Mutating a minibinder against a cupin domain protein

The starting design was a 94-residue helical minibinder, modelled with its first and fourth helices lying against the strands and loops of its target, an (S)-ureidoglycine aminohydrolase cupin domain-containing protein from Pseudomonadota. All structures here were computed, and every outcome came from comparing predicted interfaces, with nothing measured.

Target sequence, possibly one domain of the protein: MTDFQTFAHLASIDLGEPEPKPTSISGDQFEASTTLWTSPDGALEVGVWECTPGRFTASRETNSETCHIVSGRVSLHGPDGRSEDVGPGEMLVLPKGWKGEWTIHEKTRKLYILHFEA

Starting binder sequence: SDLEKFRRFYRQFRKRIEILRGRQPEEERRRIERFAERIRERLFEGFEREVAVTEEEAERLMEEAGLSPEVAQFLVYAFRRFLAEARGAFPFYQ

The two are predicted to dock like this:
Amino acid sequence: MTDFQTFAHLASIDLGEPEPKPTSISGDQFEASTTLWTSPDGALEVGVWECTPGRFTASRETNSETCHIVSGRVSLHGPDGRSEDVGPGEMLVLPKGWKGEWTIHEKTRKLYILHFEA
Amino acid sequence: SDLEKFRRFYRQFRKRIEILRGRQPEEERRRIERFAERIRERLFEGFEREVAVTEEEAERLMEEAGLSPEVAQFLVYAFRRFLAEARGAFPFYQ
């Protein structure tokens, strides 16, 4: 069936049981996520994610990621040493090939879109 | 533990497989399940032996299961996500 879909209450939808973040480098971070939508060919994925304070490593070897910060505050640490803060109502884009780190300053929830390029 | 990390990456991959399977007619759902059983077996056998499962091997299992091109493409994207996570956590996935 081809029709639109809507997703309410992104700030509070249930993400399931938090689990330890495998790439955390600062210590005991926990994360949870749920997939809201995937395109028919799998090239796009939309979801919500939440993570507790700390610092972790991340890479986007096979896809880009676009994020909207729903709540909380983060810093992105890029490969050239540049850092920027991103907070509620703001967005960020990690291009395919990006490698770097995130600092989570307070429990942070984001809407994310992954795009797997052919 | 390393096993718990690997299981977590596998669960995310499995969730994506289940999303795809839920969209398919019965015949293709059965083919996807055969792929899912085989890839799970290969992933955990490989984990115990510290041998990575490559994208090429996953594609071979998709062909053996008889998956349509569209279904196989979705699974390639899902498996690439698994590979990206595994490469970040396990030396033998370099």

On helix 1 of the binder, K5 and F9 rested against target P22. Binder R8 formed salt bridges with target E19 and E31, R11 with target E19, and R16 with target E45. Further along, binder I19 lay on target T35, and binder R23 hydrogen-bonded to target T38 and the backbone of T38 and S39.

On helix 4, binder F74 and Y77 covered the target loop at D41 and G42, with Y77 extending to target A43 and F116. Binder R80 touched target T62, R81 touched target F116, and R87 paired with target E61. Each design was made from the best one so far, called the parent.

Predicted binding of the target deteriorated after F9I/R23A. The variant could not be placed reliably, so only the old contacts offered clues. Isoleucine removed the binder ring that had rested on target P22, and alanine could not supply the arginine's hydrogen bonds to target T38 and S39. Either loss may have mattered, and the starting design stayed the parent.

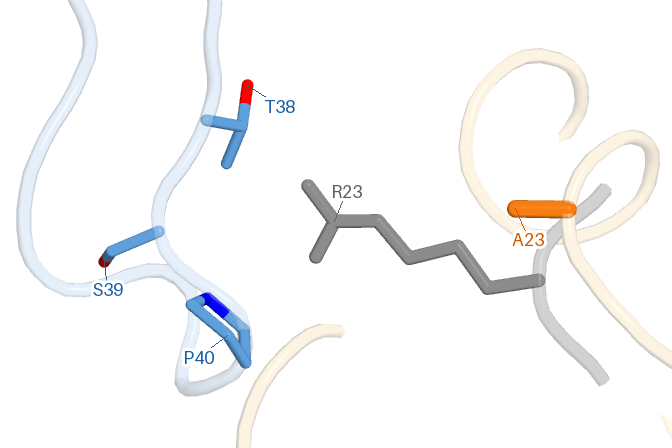
Binder R23A beside target T38, S39 and P40, with the old side chain gray, the new one orange and target residues blue. These views use one predicted model apiece and draw its polar contacts as dashes; the description keeps to bonds found in a majority of the models.

With I19E/F74Y engineered into the binder, the target was expected to find it a looser partner. The first mutation put a charge where isoleucine had lain on target T35, and the second added a hydroxyl to the ring over target D41 and G42. Polar groups are costly to shield from water, but with no dependable model of the complex, that explanation remained a guess. Neither mutation was kept.

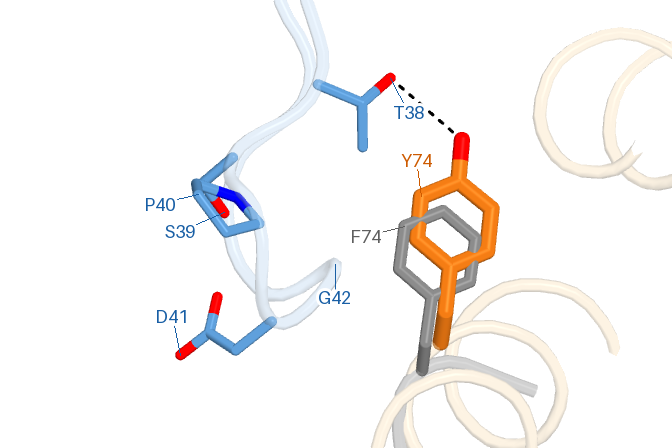
Binder F74Y beside the target stretch from T38 to G42.

The F74G mutation compromised predicted affinity for the target and was dropped. No clear binding mode emerged, but as a lone mutation it showed that the phenylalanine mattered. Glycine leaves nothing to cover target D41 and G42 and also tends to destabilize a helix, so both effects may have contributed.

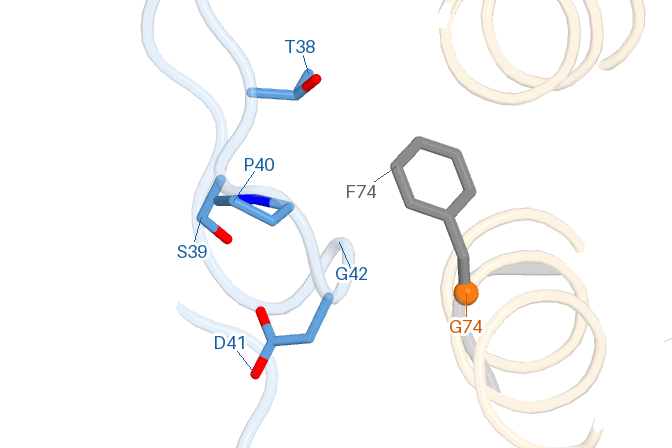
Binder F74G, laid onto the parent's pose, near target P40, D41 and G42.

Following F9Y/F74L, the complex showed impaired binding in the prediction, and its geometry was uncertain. Leucine kept binder position 74 hydrophobic but lacked the flat face that had covered target D41 and G42, while tyrosine added a hydroxyl to the ring that had met target P22. Their effects could not be separated, and both were discarded.

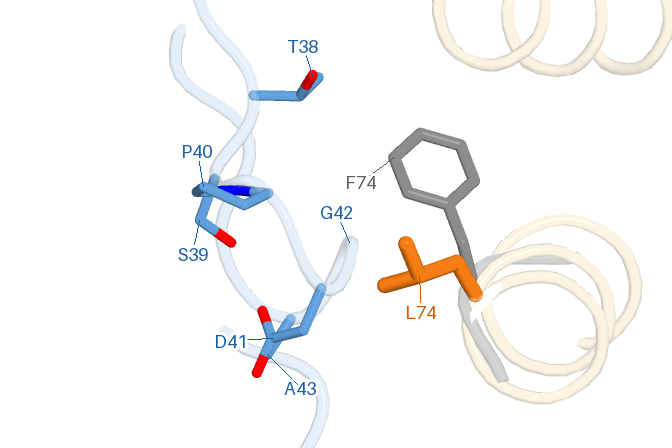
Binder F74L, superimposed on the parent's pose, with target T38 through A43.

Computed binding remained comparable after R80N. The asparagine touched target T62 as the arginine had, suggesting that this contact needed neither a long side chain nor a positive charge. With no clear gain, the parent was retained.

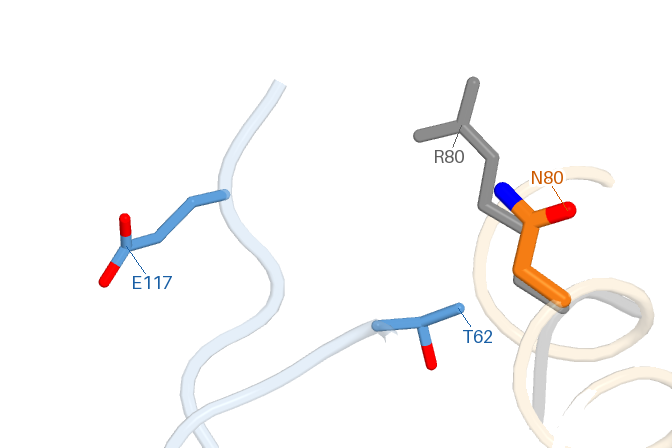
Binder R80N with target T62 and E117.

A binder carrying R8N/R23Q/R87K was predicted to be a looser partner and was set aside. Asparagine gave up the charge that had paired with target E19 and E31, glutamine shortened the reach toward target T38 and S39, and lysine kept the charge facing target E61 in a different shape. No trustworthy structure was available to show which contacts survived.

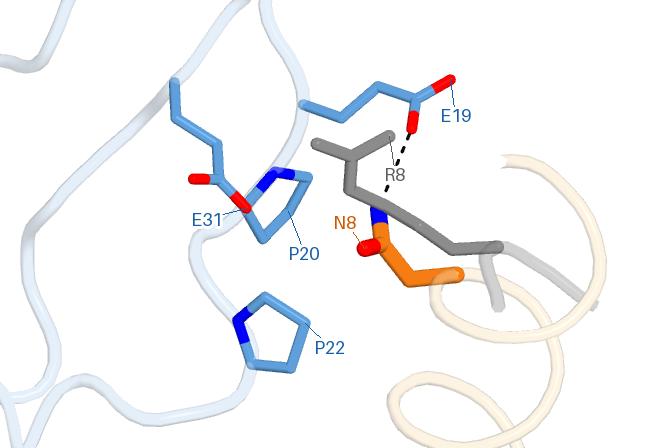
Binder R8N with target E19, P22 and E31.

The R8Y/R80Q mutations greatly boosted predicted affinity. Binder Y8 gave up the salt bridges, lay against target E19 and P22, and hydrogen-bonded to target E31. Binder Q80 still touched target T62, and a backbone hydrogen bond appeared between binder F74 and target D41. Aromatic rings sit well on proline, and the earlier amide at position 80 had changed little, so tyrosine was a plausible contributor, although it was not tested alone. This design became the parent.

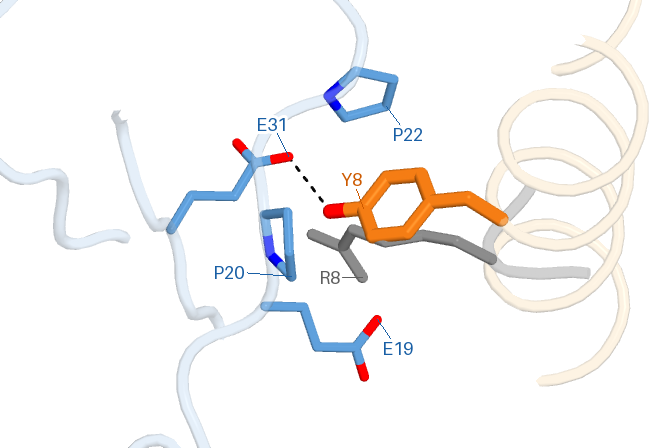
Binder R8Y with target E19, P22 and E31.

After L20R/Q73R/Q80M, the modelled complex showed impaired binding. Binder R20 reached the backbone of target P40, where leucine had made no lasting contact, and R73 leaned on target D41, which glutamine had only grazed. Binder M80 stayed on target T62, and R81 picked up target L114. However, binder R23 lost its hydrogen bonds to the backbone of target T38 and S39, and F74 lost its backbone bond to target D41. The new contacts apparently did not repay those losses, and the parent stood.

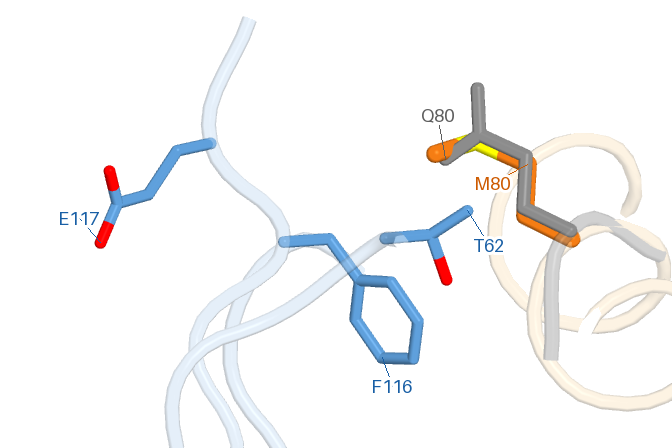
Binder Q80M with target T62, F116 and E117.

Predicted binding deteriorated after Y77L, which was not kept. In the parent, the tyrosine spanned target D41, G42 and A43 as well as F116, E117 and A118 at the end of the target chain. Leucine reached only A43. The backbone bond from binder F74 to target D41 also went, as did the contact of binder Q80 with target T62. A smaller hydrophobic residue seemed unable to bridge these separate pieces of surface.

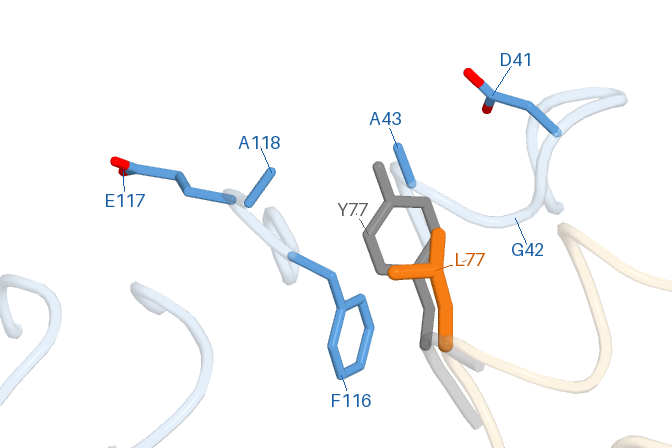
Binder Y77L with target D41 to A43 and F116 to A118.

With R23Y/F74D/E85W built in, the target was expected to find the binder a far looser partner, and no reliable arrangement was found. Aspartate replaced the ring beside target D41 with a like charge, a plausible source of repulsion. But the design also replaced the arginine bonded to target T38 and S39 and put a bulky tryptophan where glutamate had brushed target T23, so no single mutation could be blamed. The parent was unchanged.

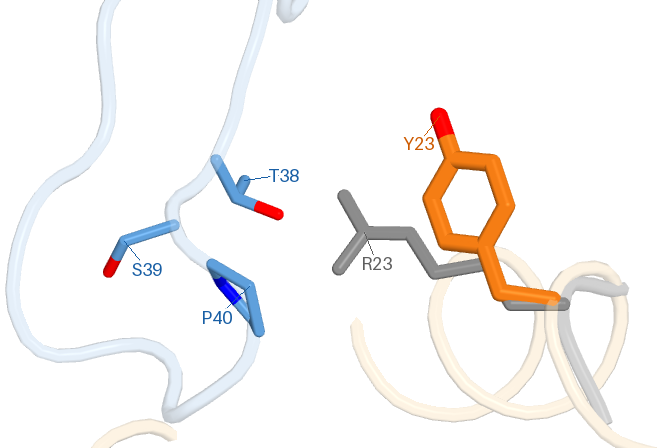
Binder R23Y, laid onto the parent's pose, with target T38, S39 and P40.

The F74Y/A84S mutations compromised computed affinity and were rejected. Binder Y74 still covered target D41 and G42 and made a hydrogen bond to target T38, but the backbone bond to D41 was gone. Binder S84, like the alanine, only skimmed the target around E61 and T62, while Y8 gained contact with target E31. These modest exchanges did not clearly explain the decline.

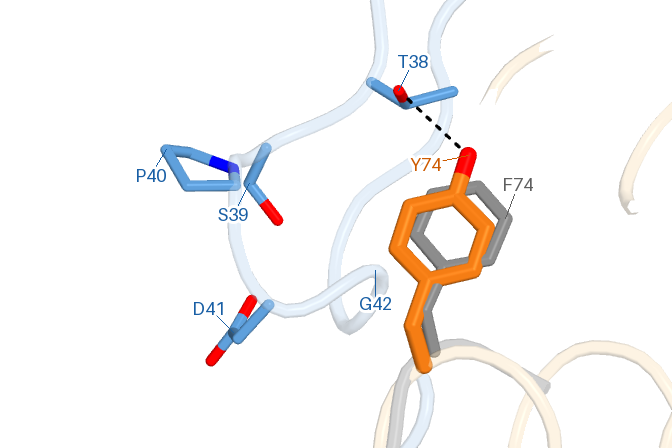
Binder F74Y with target T38, D41 and G42.

Following Y77E, the complex showed severely impaired binding in the prediction and could not be modelled with confidence. Glutamate removed the broad ring and probably brought a negative charge near target D41 and E117. Together with the leucine result, this suggested that binder position 77 needed a large aromatic surface, and the tyrosine stayed.

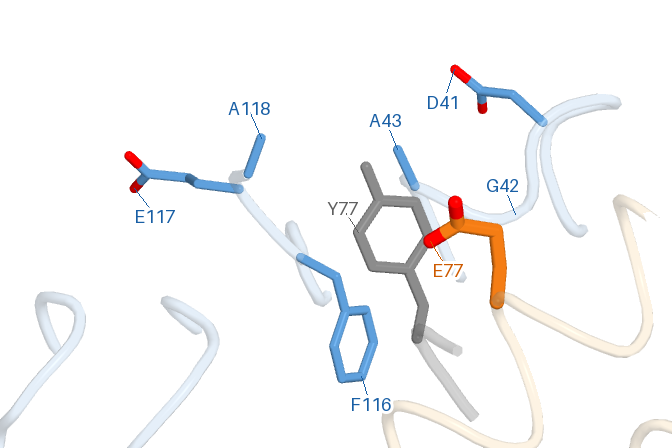
Binder Y77E with target D41, A43, F116 and E117.

Predicted binding deteriorated sharply after R11M/Q73M/F74L, and the design was discarded. Methionine at binder position 11 could not form the salt bridge to target E19, and leucine again removed the ring over target D41 and G42. Binder Q73 had had little contact to lose. Weakening both helices at once may have caused the large drop, though there was no credible pose to confirm it.

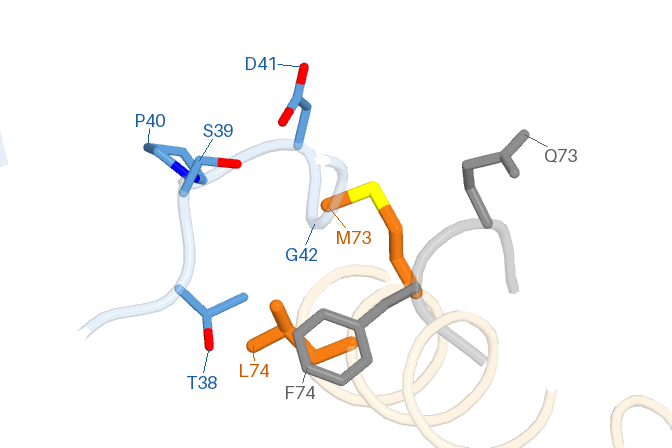
Binder F74L and Q73M beside target T38 through G42.

With R81Y engineered into the binder, the target was predicted to find it a tighter partner. The arginine had touched target F116 but held its positive charge close to target R60. Tyrosine kept the F116 contact and extended to target N63 and L114. The gain probably came from relieving the repulsion and laying a ring on a largely hydrophobic patch. This design became the parent, carrying Y8, Q80 and Y81.

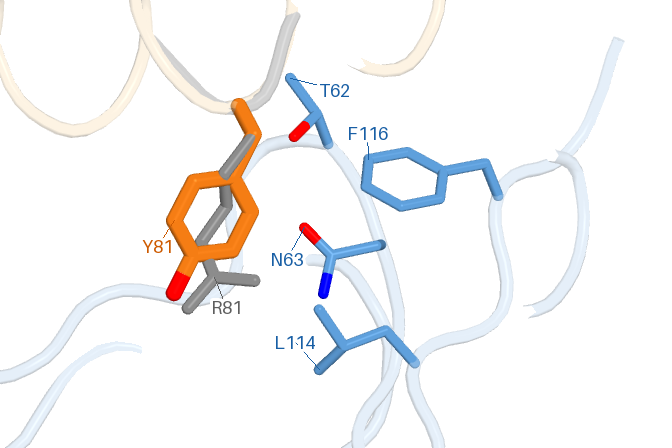
Binder R81Y with target N63, L114 and F116.

The Y8F/I19G/Y81F mutations badly compromised predicted affinity, left the binder's placement unresolved, and were not carried forward. Phenylalanine at binder position 8 could not hydrogen-bond to target E31, and glycine removed the side chain on target T35 while perhaps loosening helix 1. Binder position 81 kept its ring but lost its hydroxyl. With the glycine in the same design, the value of either hydroxyl remained unknown.

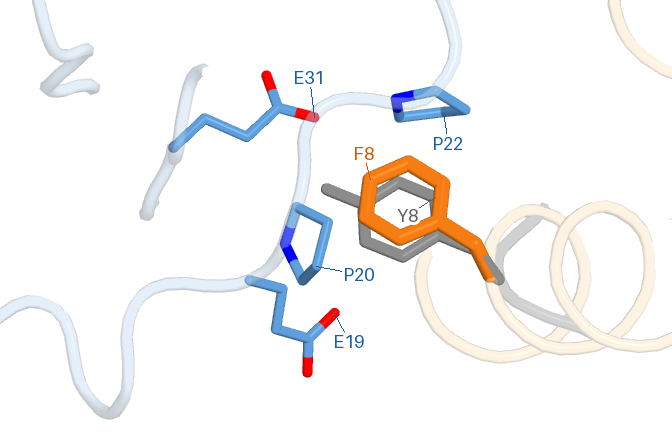
Binder Y8F with target E19, P22 and E31.

After I19E/Y81S, the modelled complex showed greatly impaired binding. The binder's new glutamate still lay on target T35 and even hydrogen-bonded to target T38. Serine, however, hardly reached target T62 and F116, giving up the tyrosine's coverage of N63, L114 and F116, and binder F74 lost its backbone bond to target D41. Uncovering that patch was a likely cost, although I19E had also appeared in an earlier design that fared worse. Both mutations were dropped.

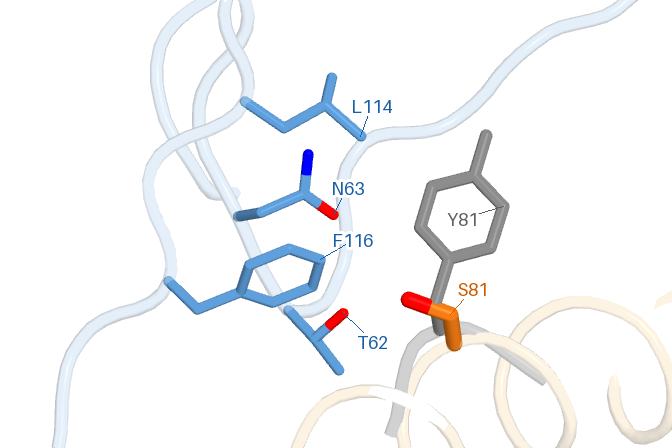
Binder Y81S with target T62, N63, L114 and F116.

Computed binding deteriorated after Y8R/A52E/Q80R, so the parent was kept. The restored binder R8 touched target E19 and P22 and traded the tyrosine's hydrogen bond for salt bridges to target E19 and E31. Binder R80 stayed on target T62, loop position 52 made no lasting contact before or after, and binder E70 lost touch with target D41. The result supported the Y8 and Q80 pair, and suggested that salt bridges on an exposed surface need not outperform a well-placed neutral ring.

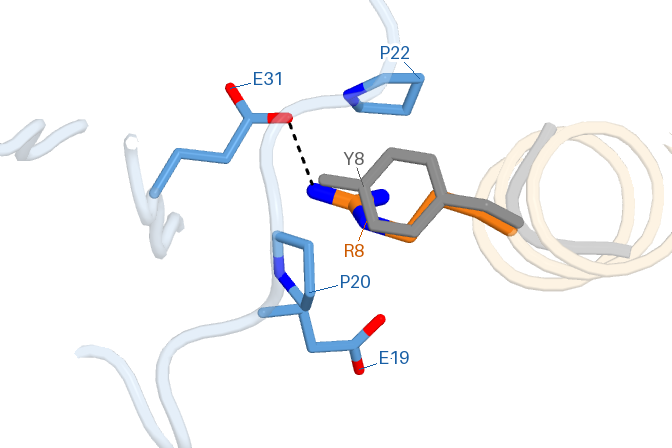
Binder Y8R with target E19, P22 and E31.

With R23Y/A84S/G88L introduced, the target was expected to find the binder a tighter partner. In the parent, binder R23 had hydrogen-bonded to target T38, whereas Y23 bonded to that residue's backbone and lay against target S39 and P40. Binder L88 reached target T23, A58 and S59, where glycine had offered no consistent contact, and S84 touched target E61 as alanine had. Binder I19 gained contact with target T38, and F74 with target P40. In exchange, binder E70 left target P40 and D41, and F74 lost its backbone bond to D41.

Added packing on both helices plausibly outweighed those losses, though no mutation was isolated. R23Y and A84S had each appeared in a poorer design that also changed binder F74, a reminder that the outcome for a group does not judge each member. All three mutations were kept.

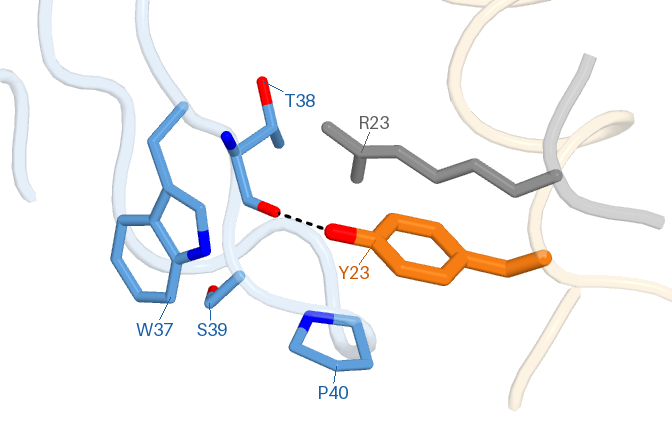
Binder R23Y with target W37, T38, S39 and P40.

That design was the best overall and was predicted to bind far better than the start, with a confidently modelled interface. It carried R8Y/R23Y/R80Q/R81Y/A84S/G88L.

Final binder sequence: SDLEKFRYFYRQFRKRIEILRGYQPEEERRRIERFAERIRERLFEGFEREVAVTEEEAERLMEEAGLSPEVAQFLVYAFQYFLSEARLAFPFYQ

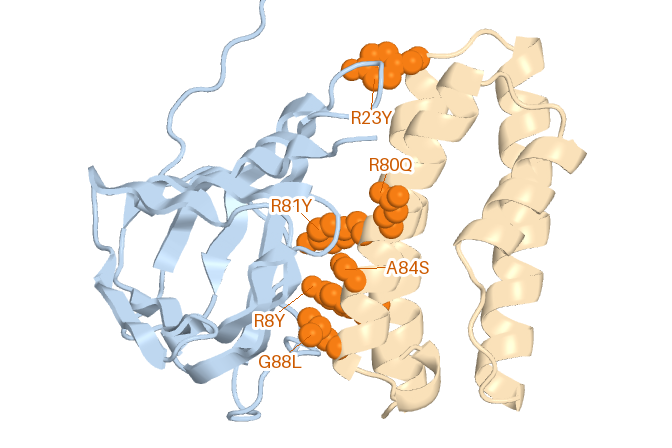
The whole final complex, with the target pale blue, the binder pale orange and side chains that differ from the start as orange spheres.

The predictions favored a binder that met this target with aromatic rings. The clearest evidence, from single mutations, was on helix 4: phenylalanine at 74 over the target loop around D41 and G42, tyrosine at 77 bridging that loop and the end of the target chain, and tyrosine at 81 on target L114 and F116. Grouped mutations supported tyrosines at binder positions 8 and 23, each combining a proline contact with a hydrogen bond, and leucine at 88 against target T23, A58 and S59. A neutral amide sufficed at binder position 80.

The favored design also retained binder K5 and F9 on target P22, hydrophobic I19 on target T35, and R11, R16 and R87 opposite target E19, E45 and E61, though none of these was varied alone. The predictions argued against shrinking the rings at binder positions 74, 77 and 81, placing acidic residues near target D41, or holding a positive charge beside target R60. Designs with tyrosine at 74, or glutamate or glycine at 19, also fared worse, always alongside other mutations.